# Mutating a minibinder against a bacterial Cd(II)/Pb(II)-responsive transcriptional regulator

Target, the Cd(II)/Pb(II)-responsive transcriptional regulator: MTIGDLAKAADCTTETVRYYEKQGLLPKPERGGNNYRTYGADHLERLRFVRNCRSLDLSQAEIAALLVLMQRPSADCDSVNTVLDEHIADVEARLRELRSLRDQLLALRKECQSKSTVGRCRILRGISHLGEHGTPHAR

Starting binder: GPFYEFTLIVLETGNPDLAQPAFDKLMRAINAGEEAIKNDRSADARAYREQLKQQRRAGKLFLKLVKQ

Predicted structure:
Amino acid sequence: MTIGDLAKAADCTTETVRYYEKQGLLPKPERGGNNYRTYGADHLERLRFVRNCRSLDLSQAEIAALLVLMQRPSADCDSVNTVLDEHIADVEARLRELRSLRDQLLALRKECQSKSTVGRCRILRGISHLGEHGTPHAR
Amino acid sequence: GPFYEFTLIVLETGNPDLAQPAFDKLMRAINAGEEAIKNDRSADARAYREQLKQQRRAGKLFLKLVKQ
Repeated sequence: MTIGDLAKAADCTTETVRYYEKQGLLPKPERGGNNYRTYGADHLERLRFVRNCRSLDLSQAEIAALLVLMQRPSADCDSVNTVLDEHIADVEARLRELRSLRDQLLALRKECQSKSTVGRCRILRGISHLGEHGTPHAR
Repeated sequence: GPFYEFTLIVLETGNPDLAQPAFDKLMRAINAGEEAIKNDRSADARAYREQLKQQRRAGKLFLKLVKQ
């Protein structure tokens, strides 16, 4: 199939197909009798797999790891579990960071005074002083 | 870059003799990248640091699999 056929079958753009080829996540196409790029069912399956991994926010390196493991079907499945467990731990760390960010924003928002001016805004002053963590403030 | 080069060697050859030098080059590049941005707290530096972390994890796995 052509690059246009492949992209349509995977519900994506030809730019996306070329991007994954460039990143090494999709194998290079074969050349047909007139030197056209020719894609097969294996390209479609790989492209769908890569897109599904991206929908789970797996990094390019994590996707590469899964692709390498898929080429070794006799390998211990514990390696797949490790990739997923590490990814889950990374997602959990991001949740904690987002929760901390939300709490910080809420603390800044509580400093809001209705009818205050921009020049007297305690939120803007609070933002200006971010990064002074870890030392006591005399202010 | 070095991660792509190492990944291709693993995927296309599976040869531990070719993989080991490419792995060593990758680890040096990752270590250098981490050192270059160690004090940078920007969003771009955090993203790059995360990329290097993921590449290190994958690289160690690939080398282990190739040597089995």

Every structure and change in binding described here is a computed prediction rather than a measurement.

1. What does R57->N do in the binder's third helix? Prediction: the variant ranks lower than the start. A long, positive side chain becomes a short, neutral one that is less suited to helices. Neither design can be placed reliably on the target, so contacts cannot explain the drop.

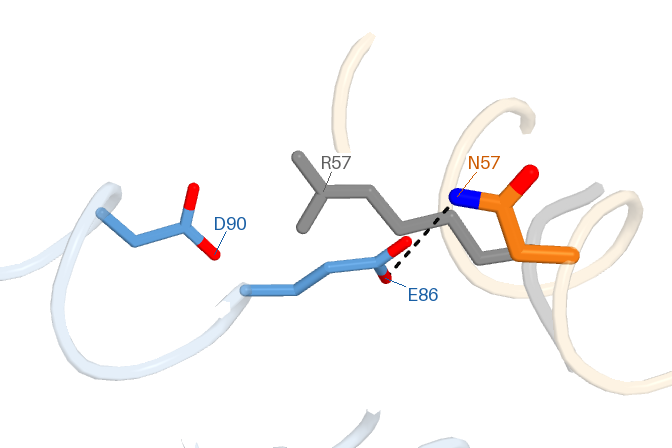
Close-up of R57->N, with the old side chain in gray, the new one in orange and target residues E86 and D90 in blue. Here and below, any dashes link polar atoms that lie close in one sampled model; the description keeps to bonds found in a majority of the models.

2. How does F62->R fare in the same helix? Prediction: affinity decreases, and the start remains the incumbent. The binder's placement is uncertain with either residue, so it is only a guess that a charge is less welcome here than a nonpolar ring.

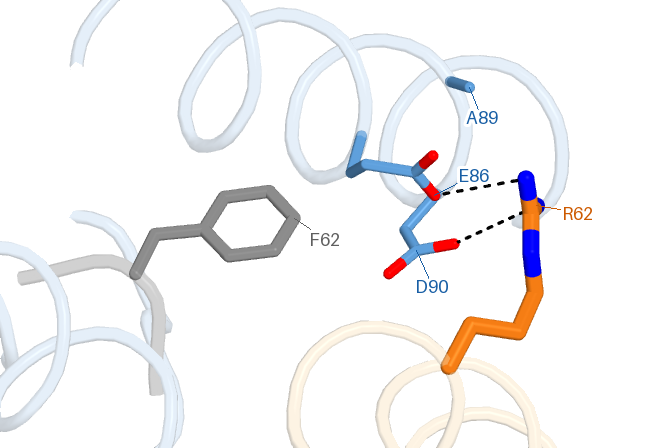
F62->R with target E86, A89 and D90, the old binder superimposed on the new pose.

3. What happens with Y4->A in the binder's first helix? Prediction: the ranking is essentially unchanged. The variant does take a defined position, with its small alanine against target Q23, but that brings no clear advantage and the mutation is not kept.

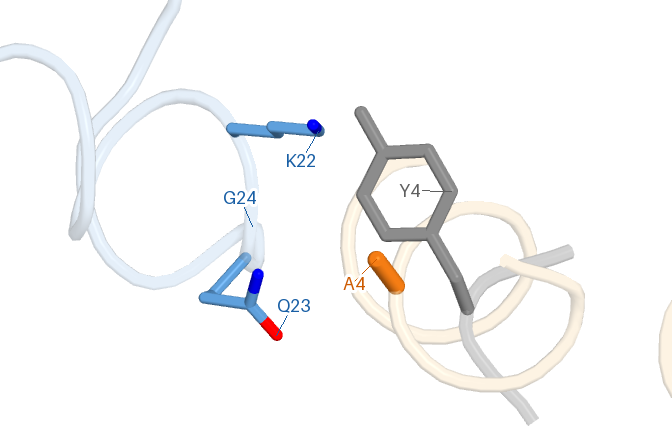
Y4->A beside target K22, Q23 and G24.

4. What comes of L65->Q, near the end of the binder's third helix? Prediction: it ranks below the incumbent. Glutamine puts a polar amide in place of a hydrophobic group, but without a trustworthy pose for either design, no particular contact can be blamed.

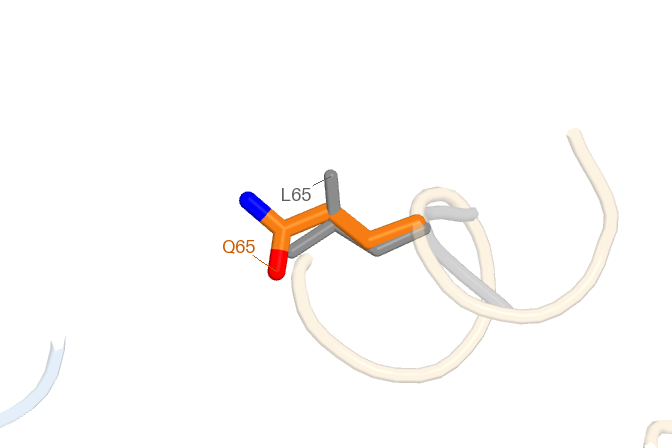
L65->Q, with the old binder superimposed on the new pose and no target residue near enough to draw.

5. And L65->E at the same position? Prediction: affinity decreases, so leucine stays. The binding arrangement is still unresolved. Both a neutral polar residue and an acidic one do worse here, which suggests a preference for a nonpolar side chain.

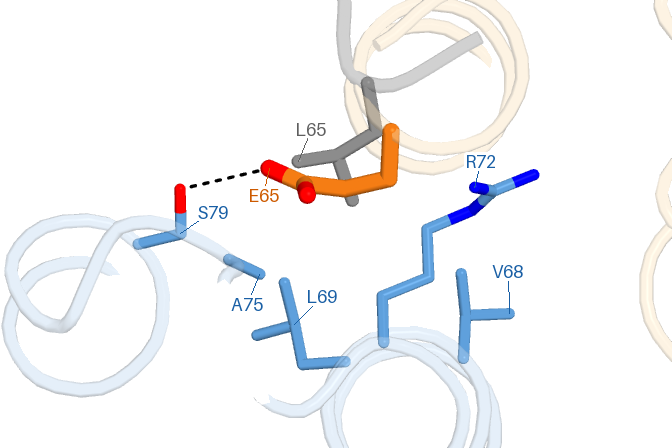
L65->E with target V68, L69, R72, A75 and S79.

6. What is the effect of F62->M? Prediction: affinity increases greatly, and this variant becomes the incumbent. The binder now has a well-defined pose, with M62 resting against A64, A65 and V68 on a target helix. Flexible, nonpolar methionine probably adapts to this patch of small hydrophobic residues better than rigid phenylalanine or charged arginine can.

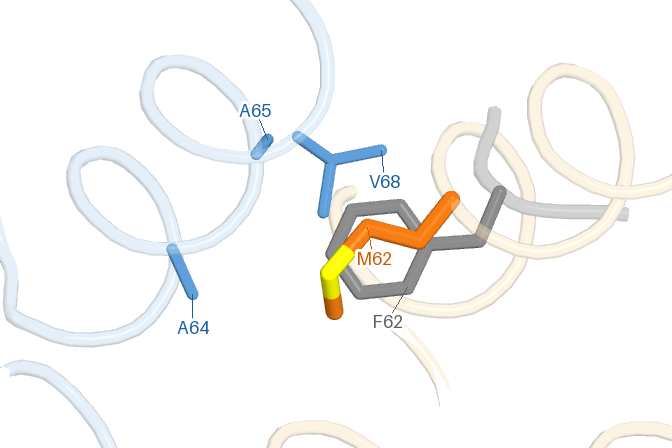
F62->M with target A64, A65 and V68.

7. How does L65->F compare with the new incumbent? Prediction: it ranks lower. Binder L65 touches target V68 and L69 and makes a backbone hydrogen bond to R72. Phenylalanine keeps these and reaches target A65 and S79 too. Binder V66 gains a backbone hydrogen bond to target R72, while binder Q54 loses touch with target E62. The bulky ring may shift the helix unfavorably despite the added contacts.

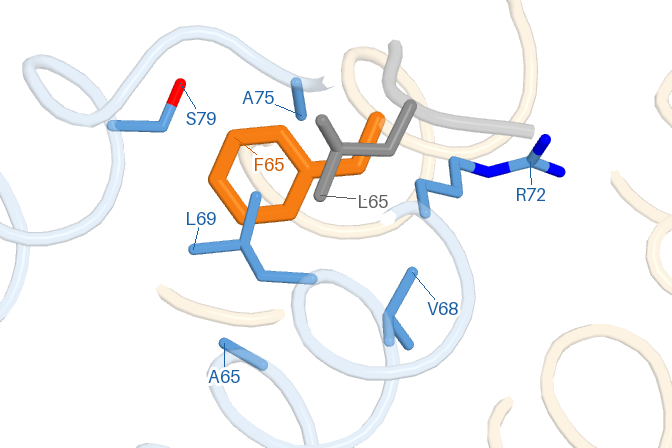
L65->F among target A65, V68, L69, R72 and S79.

8. What does A58->V do in the binder's third helix? Prediction: affinity decreases sharply. Binder A58 lies against target A61, and with valine there the binder no longer has a reliable pose. The helices likely approach too closely to admit a branched side chain, and valine is also a poorer helix former. Alanine stays.

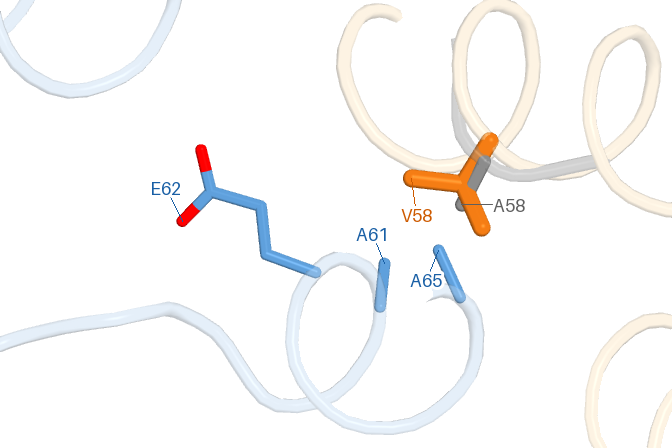
A58->V beside target A61, E62 and A65.

9. What happens to Y4->A now that the binder carries M62? Prediction: it ranks higher and is carried forward. Tyrosine contacts target K22, Q23 and G24, whereas alanine touches only Q23, but binder T7 and L8 now meet target G24. Removing the ring plausibly lets the first helix settle against this loop. The same mutation is neutral in step 3, so its benefit appears to depend on M62.

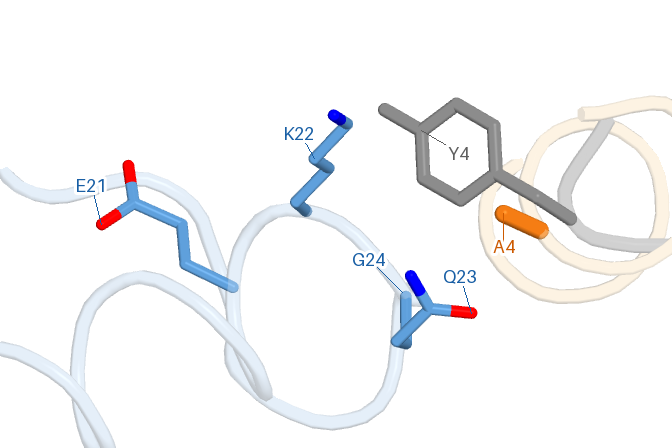
Y4->A with target E21, K22, Q23 and G24.

10. How does T7->Y fare, one turn along the binder's first helix? Prediction: affinity decreases, and threonine is retained. T7 touches only target G24. Tyrosine hydrogen-bonds to the G24 backbone and lies across target G24, L25, A64 and V68, while binder R46 picks up target R139. These gains do not explain the outcome, though fitting in a large ring may carry a cost.

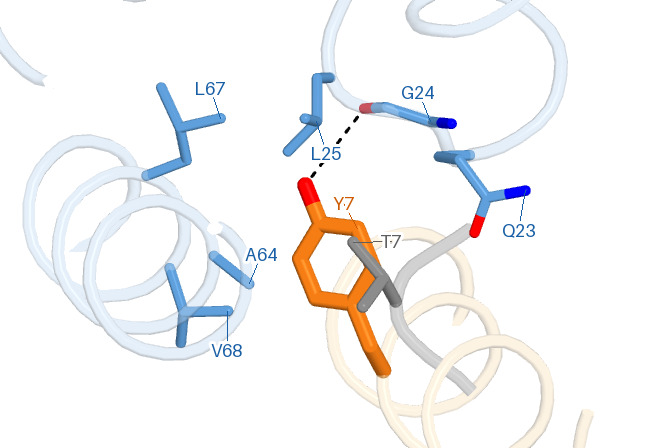
T7->Y with target G24, L25, A64 and V68 among the residues drawn.

11. What follows from R46->L in the binder's third helix? Prediction: affinity stays about level, and the incumbent stands. The arginine only grazes target A138, and leucine makes no lasting contact with the target. The position seems too peripheral for this change of chemistry to matter.

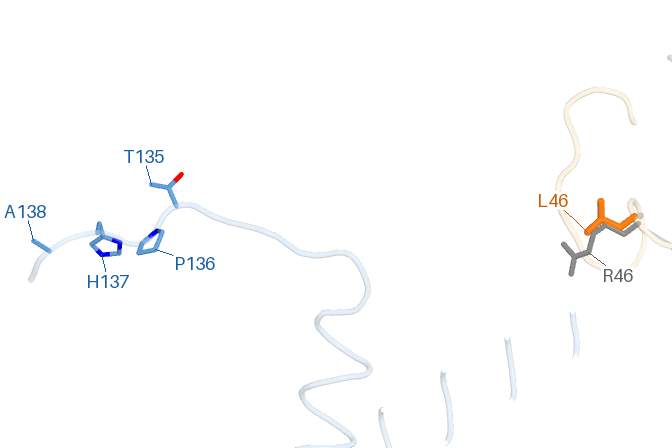
R46->L near target T135, P136, H137 and A138.

12. What about E50->L, one turn further on? Prediction: affinity increases, making this the incumbent. Binder E50 holds a negative charge close to target D90, which is also negative. Leucine sits against the same aspartate with no charge of its own. Relief of repulsion is the likeliest reason for the gain, though the new contact may contribute.

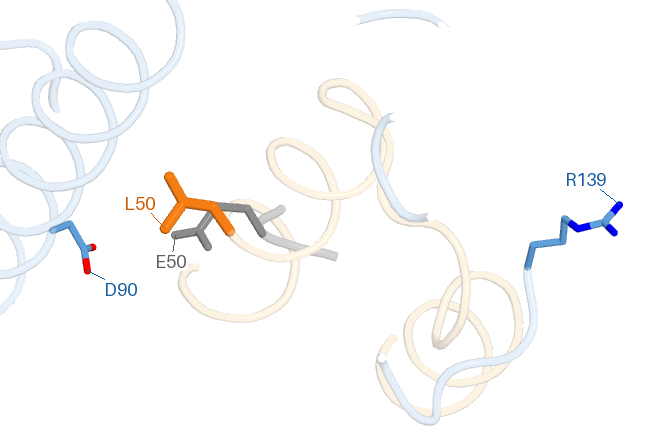
E50->L with target D90 and R139.

13. What does the binder mutation K53->R change? Prediction: the variant ranks about even with the incumbent, and lysine stays. Both side chains form a salt bridge with target D90, suggesting that either way of presenting a positive charge serves here.

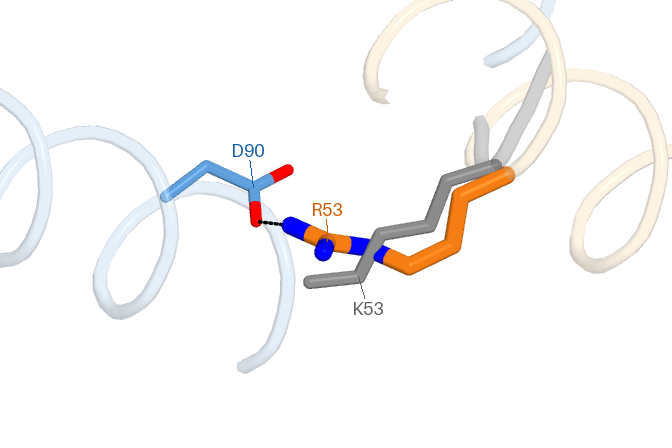
K53->R beside target D90.

14. How does L11->F play out in the binder's first helix? Prediction: it ranks lower and is set aside. Both residues contact target L67, V68 and Q71, but phenylalanine lacks leucine's backbone hydrogen bond to Q71. That loss may outweigh two gains elsewhere: a salt bridge from binder E12 to target K28, and a contact between binder Q54 and target E62.

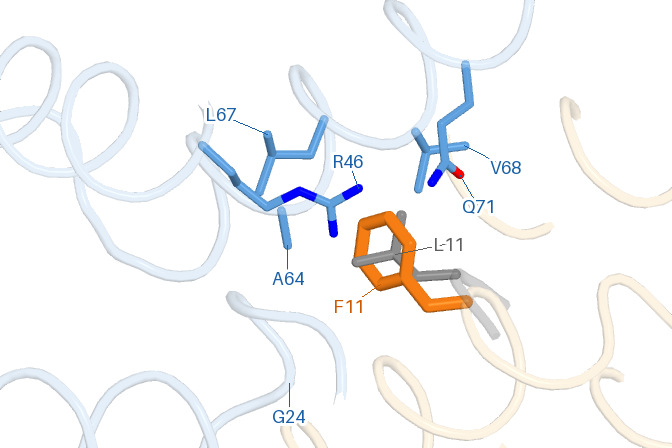
L11->F with nearby target residues, including L67, V68 and Q71.

15. Where does the binder mutation L65->V land? Prediction: affinity is roughly unchanged, and leucine remains. Valine touches target V68 and R72, giving up the L69 contact and the backbone hydrogen bond to R72. Taken with the glutamine, glutamate and phenylalanine variants, this suggests that the position suits a moderately sized aliphatic side chain.

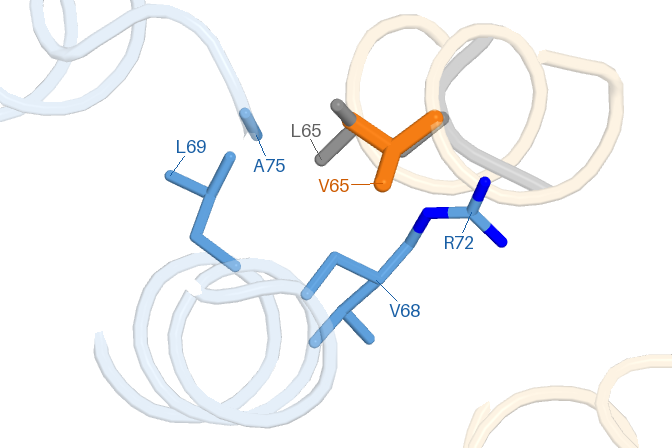
L65->V with target V68, L69, R72 and A75.

16. What is the effect of F3->I near the binder's N-terminus? Prediction: affinity decreases, so phenylalanine stays. F3 spans target A61 and A64, while isoleucine reaches only A61. Binder T7, Q54 and Q55 gain contacts with target A64, E62 and A61, respectively, but binder L11 no longer rests against target Q71. The broad ring may cover the two alanines better and keep the first helix seated.

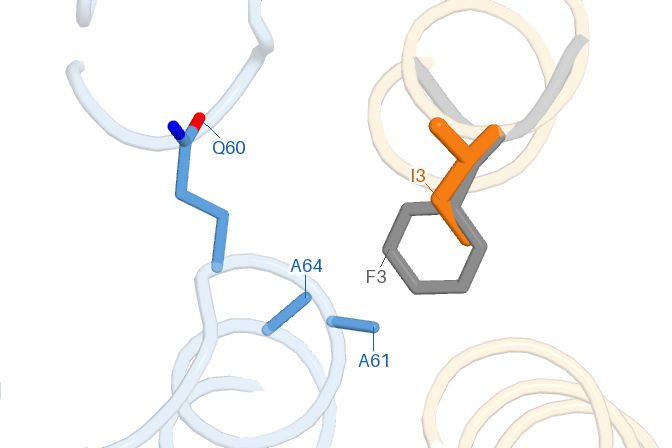
F3->I beside target Q60, A61 and A64.

The best design overall is the incumbent from step 12, which carries Y4->A/E50->L/F62->M. It ranks far higher than the start, and its interface is predicted with confidence.

Final binder: GPFAEFTLIVLETGNPDLAQPAFDKLMRAINAGEEAIKNDRSADARAYRLQLKQQRRAGKLMLKLVKQ

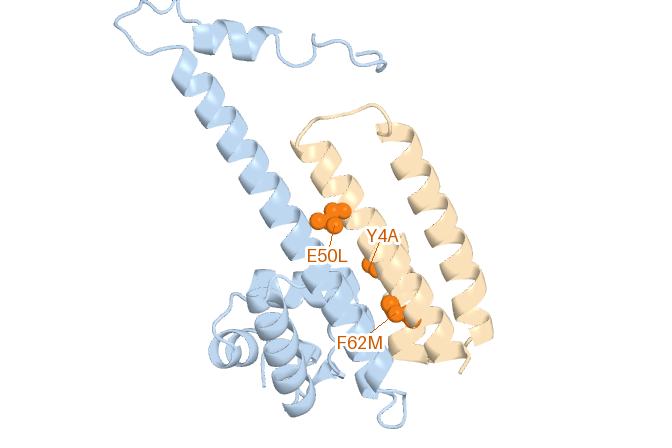
The whole final complex, with the target in pale blue, the binder in pale orange and the side chains that differ from the start as orange spheres.

The predictions favor a binder that lays its first and third helices over the target's largely nonpolar surface from A61 to L69. On the third helix, this means flexible methionine at 62, small alanine at 58, and leucine or valine at 65, with binder L61 meeting target S79 nearby. On the first, it means phenylalanine at 3 and leucine at 11, with binder V10 against target V68. Once M62 is present, compact residues at binder positions 4 and 7 are favored beside target Q23 and G24.

Around the target's acidic E86 and D90, the predictions favor neutral or positive partners. Binder L50 touches D90, K53 and R57 form salt bridges to it, and Q54 adds a hydrogen bond, while R57 also lies against target E86. Arginine does about as well as lysine at 53.

The binder residues to avoid, by these predictions, are glutamate at 50, asparagine at 57, valine at 58, phenylalanine or arginine at 62, polar side chains at 65 and isoleucine at 3. Aromatic rings at 4, 7, 11 and 65 are also disfavored in the modelled interface, even where they touch more of the target.